The starting design was a 93-residue minibinder modelled against RsfS, a ribosomal silencing factor from Eubacteriales. Every structure and outcome here came from computation, so each effect on binding is a prediction and none is a measurement.

Target sequence: MNEKELSKKITGALIDKKGVDIVEIHVGSLTTLADYFILATGTSDRHMQTLADSVEEKMDEVGIAPRNNEERKNTSWILLDYGDVVVNIFDEDSRKLYNLERLWADGDIVRIEELIKEHDN

Starting binder sequence: MKSKEELKKEMIEVLRKVFEDFPEVFGDNADKVVKILENMGLSQLSSAVKVFMIALEIIEKGMKKGIFSKRQKILAEEYLKRLKELYEEAKKQ

Folding the sequences together gives this model.
């Protein structure tokens, strides 16, 4: 499964559980460390866990586990590292705090509206 | 060979400097972020380091010209090199 297919499956999982402000950032032209960052906001600790669980469930269906497999006790920033695709689930305050979108504001950002079209098709 | 706790401590020390030296990006939030990072295990922290290494590459390569000083670009190169060493060491755990 290539990195674009991984990203689509992951964003689909986040959409299915109503993740807020879902953004896909293509970083593969900027670095060799990853191809995509996916950002999402959860509205509560429980919602953030539900988003993370949905992603893990979908990835488990294709036999892919995240490289960081530690228990998730931190509810401000849940990070799921699938190698070429890195998933970041934040609460609202942490989303603003890390300011990752600002660095990549130009260029290869796909927002939730377009991701929904790809997911439904 | 560093222990997991030594690696985490060193990663967090470098990341604190990143947040402090690049307020244009991270604001005045180093203490808050360090507290969150301290609650991560080494594997999760290493993935967080990966995220910040990519941010430093953007700064070092000058992709945001006019935003960062010459000194900041030198610091980004230094911090990126140090974080890469720690990241690779953590993978051996």
């Amino acid at each position: 499964m290539n990195e674009k297919e991984l990203s689509k499956k992951i964003t689909g999982a986040l959409i299915d559980k109503k993740g807020v402000d879902i953004v896909e950032i293509h970083v593969g032209s900027l670095t060799t460390l990853a191809d995509y960052f996916i950002l999402a906001t959860g509205t509560s600790d429980r919602h953030m866990q539900t988003l993370a669980d949905s992603v893990e469930e979908k990835m488990d269906e294709v036999g892919i586990a995240p490289r960081n497999n530690e228990e998730r006790k931190n509810t401000s920033w849940i990070l799921l590292d699938y190698g070429d695709v890195v998933v970041n689930i934040f609460d609202e305050d942490s989303r603003k705090l890390y300011n990752l979108e600002r660095l990549w504001a130009d260029g290869d950002i796909v927002r939730i509206e377009e991701l929904i079209k790809e997911h439904d098709n | 060979m560093k222990s997991k706790e030594e690696l985490k401590k060193e990663m967090i020390e470098v990341l604190r400097k990143v947040f402090e030296d690049f307020p244009e990006v991270f604001g005045d939030n180093a203490d808050k972020v360090v507290k969150i990072l301290e609650n991560m295990g080494l594997s999760q922290l290493s993935s967080a380091v990966k995220v910040f290494m990519i941010a430093l590459e953007i700064i070092e390569k000058g992709m945001k010209k006019g935003i960062f000083s010459k000194r900041q670009k030198i610091l980004a190169e230094e911090y990126l090199k140090r974080l890469k060493e720690l990241y690779e060491e953590a993978k051996k755990q």

The binder's third helix made most of the contact. Its S47, A48, V51, F52 and I54 lay against a largely hydrophobic target surface that included F37, W77, L79, Y98, L100 and W104, while its K50 formed a salt bridge with the target's D81. The second helix and a nearby loop met the target around L97 to L103. Each step mutated the parent, meaning the best design so far, and was judged against it.

The first step changed A to M at position 48, in the third helix, which the model said likely diminished binding. Alanine had rested against the target's W77, and methionine also reached L79. The extra contact does not explain the loss, though a long side chain may be awkward to fit so close to the target. The parent stayed.

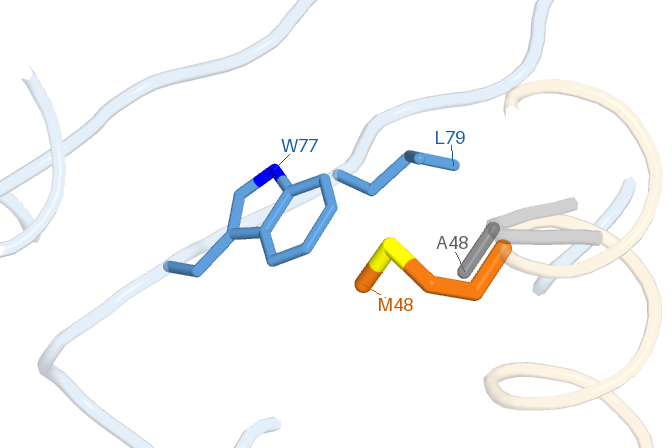
A to M at binder position 48, with the old side chain in gray, the new one in orange and the target's W77 and L79 in blue. Here and below, any dashes link polar atoms that lie close in one sampled model; the text goes by what most predictions agree on, which may be fewer bonds.

Next came S to Y at position 47 with I to S at position 54, both in the third helix. This complex was predicted to hold together far less tightly than the parent's, and it was dropped. Tyrosine touched the target's N68, L79 and D81 but gave up serine's hydrogen bond to D81. At 54, the small polar serine still met the target's T31, L33 and F37 but no longer reached W104. Either the missing hydrogen bond or the thinner hydrophobic packing could have been costly.

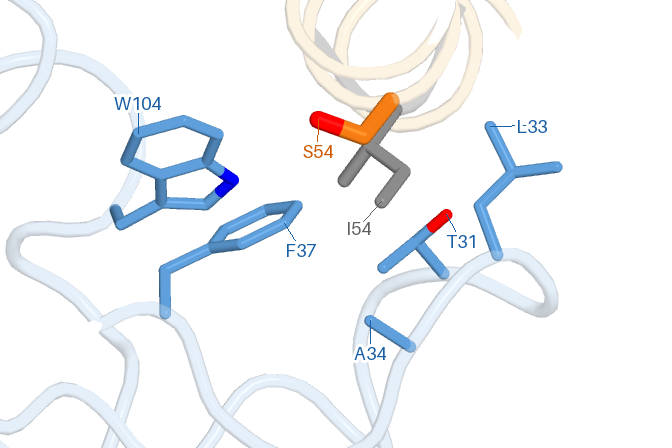
I to S at binder position 54, with the target's T31, L33, A34, F37 and W104.

With K to A at position 32, in the second helix, predicted recognition of the target was essentially intact. Lysine had only grazed the target's L97, and alanine made no lasting contact, so there was probably little to lose. The parent was kept.

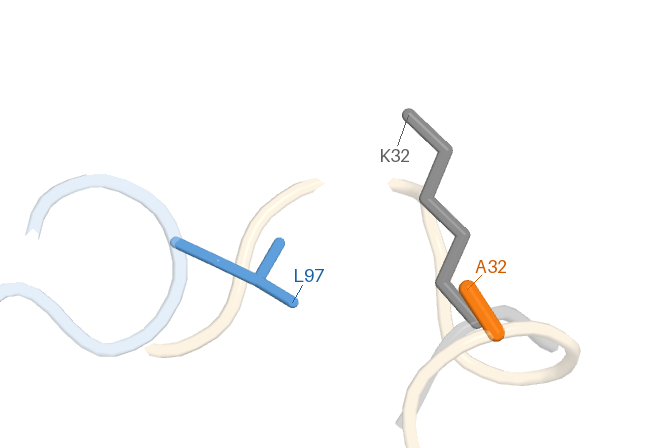
K to A at binder position 32, with the target's L97.

The following step paired L to M at position 42 with F to R at position 52. The computed verdict was a loss, and neither was kept. Position 42, early in the third helix, hydrogen bonded to the target's E70 through its backbone with either side chain. Arginine at 52 lay against the target's W77 and Y98, as phenylalanine had. Placing a charge between those rings may have been unfavorable, but it was not tested alone.

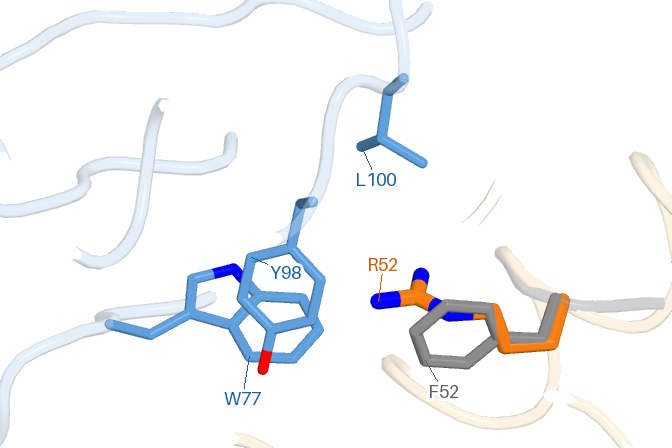
F to R at binder position 52, with the target's W77, Y98 and L100.

With L to S at position 37 and F to Y at position 52, the modelled interaction lost strength against the parent, so the pair was discarded. Leucine, in the second helix, had brushed the target's W77, whereas serine had no steady partner. Tyrosine kept the contacts with the target's W77 and Y98. Both mutations made the surface near W77 more polar, which may have suited it poorly.

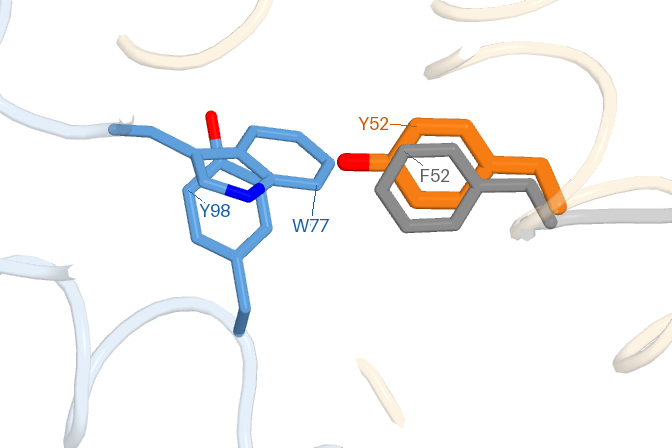
F to Y at binder position 52, with the target's W77 and Y98.

Changing E to D at position 24 likely had no real effect on binding, according to the model. This loop residue lost its backbone hydrogen bond to the target's R102, and the shorter aspartate found no replacement. That bond apparently mattered little, and the parent stood.

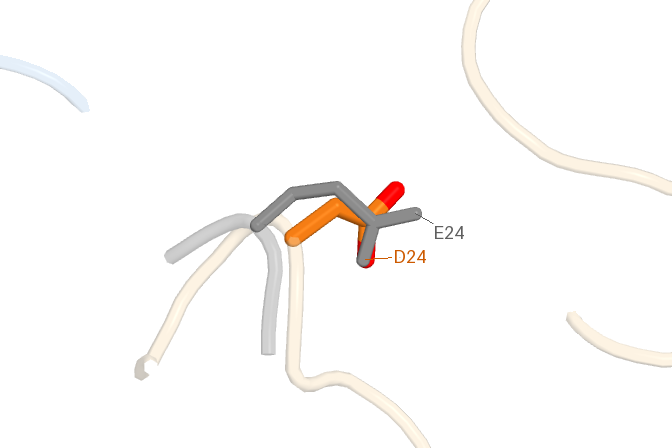
E to D at binder position 24, with no target residue close enough to be drawn.

The variant with I to K at position 67 was expected to bind about as tightly as the parent. Neither side chain at this loop position touched the target consistently, which probably explains why even a new charge went unnoticed. It was not carried forward.

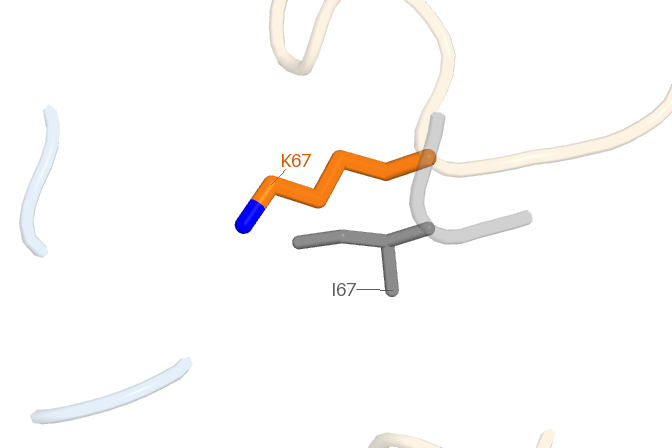
I to K at binder position 67, with no target residue close enough to be drawn.

Then came N to D at position 29 with V to L at position 33, and predicted recognition was better. In the loop, aspartate gave up asparagine's contact with the target's L97. In the second helix, leucine kept valine's packing against L97 and Y98 and added a backbone hydrogen bond to Y98. The binder's I36, L37 and M40 also gained contacts with the target's Y98, W77 and L79, respectively. This suggests that the whole stretch settled more snugly, although neither mutation can be credited alone. The pair became the new parent.

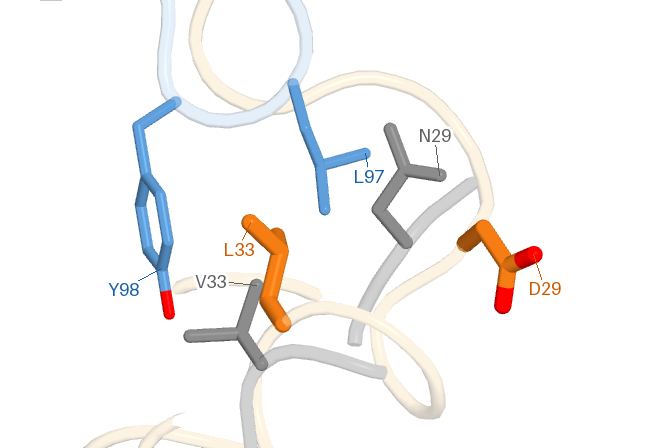
V to L at binder position 33 and N to D at position 29, with the target's L97 and Y98.

For V to L at position 51, in the middle of the third helix, the computed verdict was neutral. Leucine kept valine's contacts with the target's F37 and W77 and traded L100 for W104. Farther along, the binder's I58 and K61 lost touch with the target's L30, while its K64 gained a salt bridge to D106. The exchanges seem to have evened out, and valine stayed.

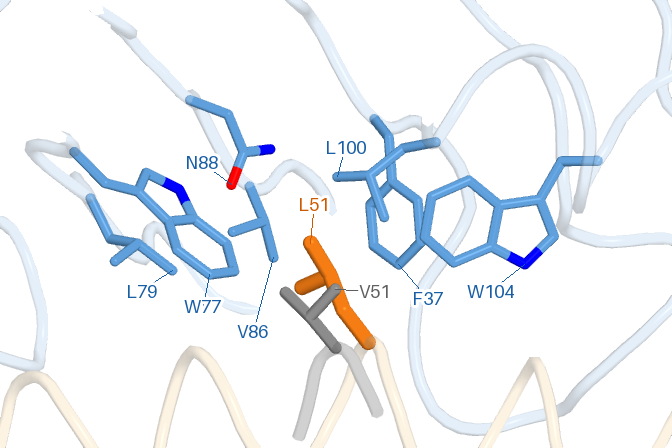
V to L at binder position 51, with the target's F37, W77, L79, V86, N88, L100 and W104.

With L to K at position 33, the predicted interaction gained strength over the parent. Lysine packed against the target's L97 and Y98 and kept the backbone hydrogen bond, just as leucine had, so the contacts do not explain the gain. In general, lysine can lay its hydrocarbon stem along a hydrophobic patch while its charged tip stays in water. This variant became the parent.

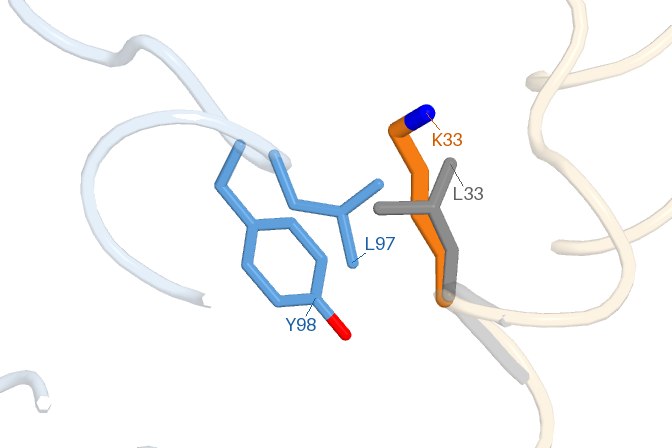
L to K at binder position 33, with the target's L97 and Y98.

The next step combined K to S at position 32 with A to M at position 48, which the model said likely diminished binding by a large margin. Both positions kept their target partners, L97 for 32 and W77 and L79 for 48. However, the binder's L37 and M40 came away from W77 and L79. Methionine had already fared poorly by itself, so it may have crowded this patch, though serine could share the blame. Both were dropped.

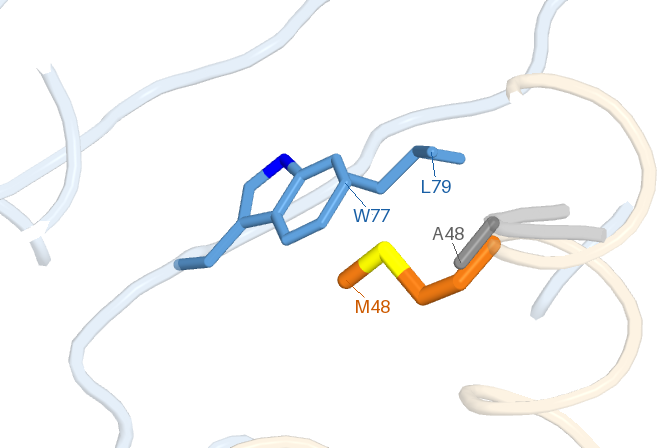
A to M at binder position 48, with the target's W77 and L79.

Changing I to K at position 58, late in the third helix, gave a complex predicted to be tighter than the parent's. Isoleucine had packed against the target's L30 and W104. Lysine kept both, reached L103 and formed a salt bridge with D106. It plausibly suited the site in two ways, with its stem covering hydrophobic residues and its tip meeting an acid beside them. The mutation was carried forward.

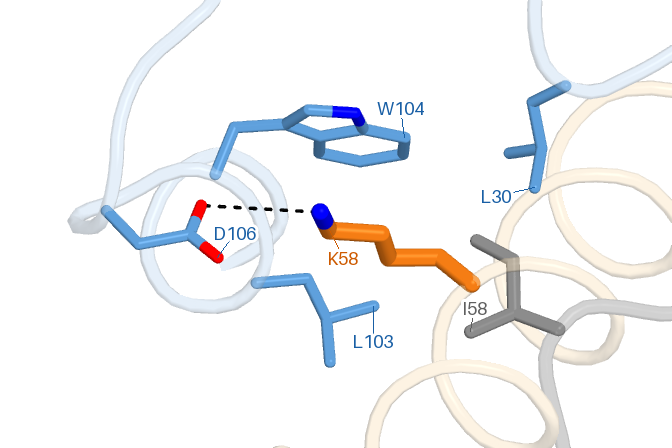
I to K at binder position 58, with the target's L30, L103, W104 and D106.

In the variant with Q to L at position 44 and K to Y at position 58, modelled recognition was poorer. Leucine, early in the third helix, packed against the target's E70 and L79 but could not make glutamine's side-chain hydrogen bond to the L79 backbone. Tyrosine kept lysine's packing partners and hydrogen bonded to the backbone of the target's L103, but the salt bridge to D106 was gone. Either lost interaction could have mattered, and the parent remained.

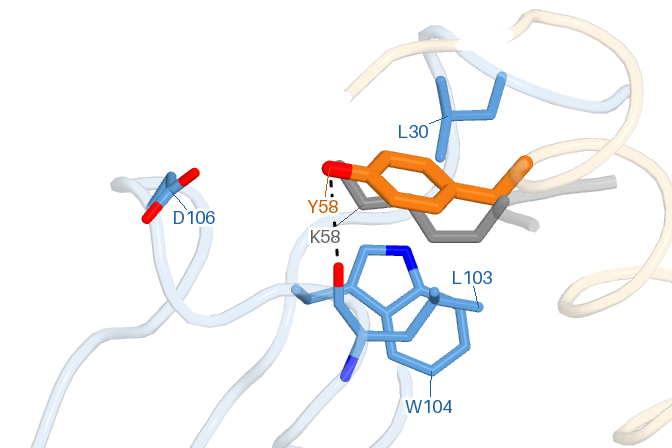
K to Y at binder position 58, with the target's L30, L103, W104 and D106.

V to L at position 51 was then tried on the current parent, and the computed verdict was a loss. Leucine added the target's W77 to valine's F37 and L100. Elsewhere, the binder's V25 and K33 lost hydrogen bonds to the target's N99 and L97, and its K50 left V86. Those contacts had appeared along with K58, so leucine may have disturbed a fit that the earlier parent lacked. Valine was retained.

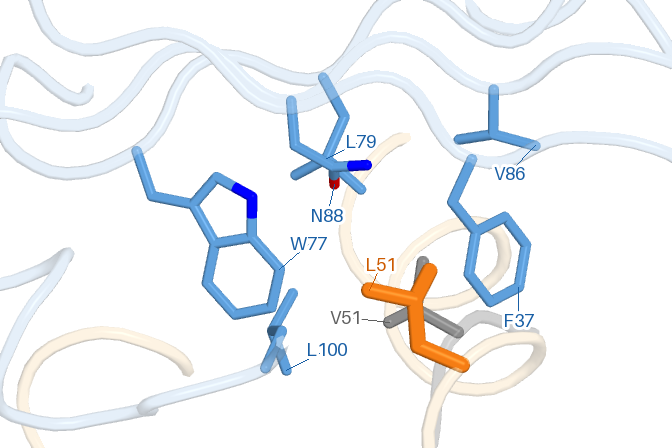
V to L at binder position 51, with the target's F37, W77, L79, V86, N88 and L100.

With F to L at position 52, the predicted interaction kept roughly the parent's strength. Leucine stayed against the target's W77 but no longer reached Y98. An aromatic ring therefore seemed dispensable here, at least with another nonpolar side chain in its place. The parent was unchanged.

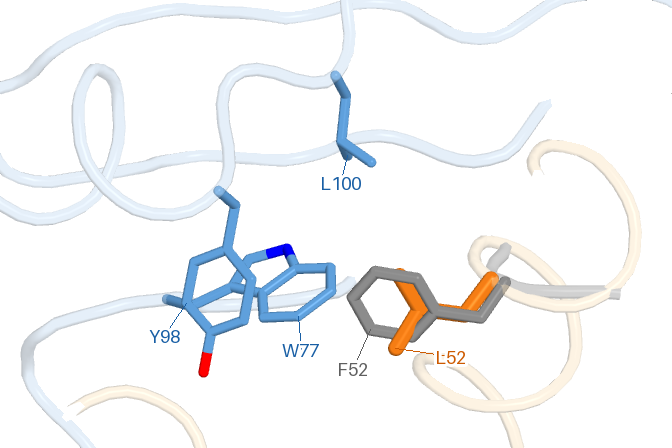
F to L at binder position 52, with the target's W77, Y98 and L100.

Changing V to F at position 51 likely diminished binding, by the model's account, and was not kept. The ring added the target's W104 to F37 and L100, but the binder's V25, K33 and Q44 lost their hydrogen bonds to the target's N99, L97 and L79. As with leucine in this parent, extra bulk at the center may have shifted the contacts around it.

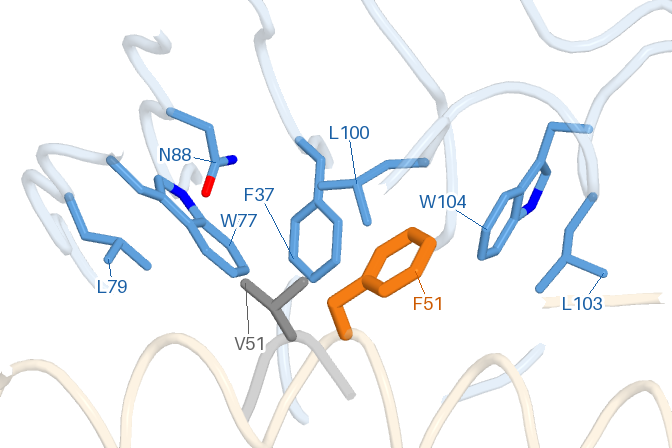
V to F at binder position 51, with the target's F37, W77, L79, N88, L100, L103 and W104.

The best design overall differed from the start by N to D at position 29, V to K at position 33 and I to K at position 58. It was predicted to bind far better than the starting design, and its modelled interface was a confident one.

Final binder sequence: MKSKEELKKEMIEVLRKVFEDFPEVFGDDADKKVKILENMGLSQLSSAVKVFMIALEKIEKGMKKGIFSKRQKILAEEYLKRLKELYEEAKKQ

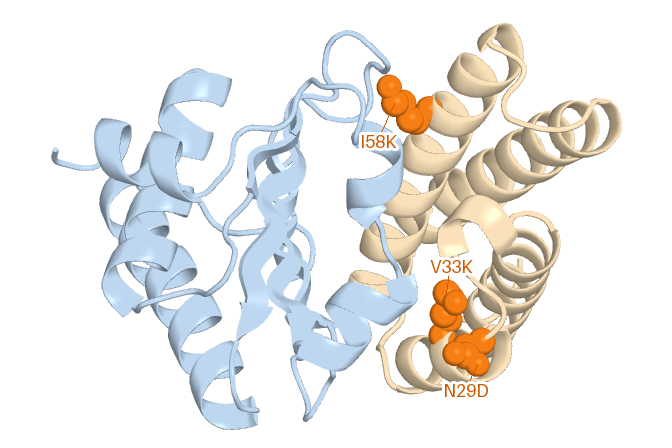
The final complex, with the target in pale blue, the binder in pale orange and the side chains that differ from the start as orange spheres.

For this target, the predictions favored a third helix with closely fitting nonpolar side chains: alanine at 48 against the target's W77 and L79, valine at 51 against F37 and L100, phenylalanine or leucine at 52 against W77, and isoleucine at 54 reaching F37 and W104. Around that core they favored lysine, at 33 along the target's L97 and Y98 and at 58 across L30, L103 and W104 to D106. The best design also kept polar anchors, with Q44 bonded to the target's L79 backbone and S47 and K50 to its D81, although none was tested alone. Binder positions 24 and 67 tolerated the changes tried.

The predictions argued against extra bulk at 48 and 51, where touching more of the target never brought a gain. Less certainly, because the mutations came in pairs, they also argued against polar side chains at 37, 52 and 54, and against giving up the polar interactions at 44, 47 and 58.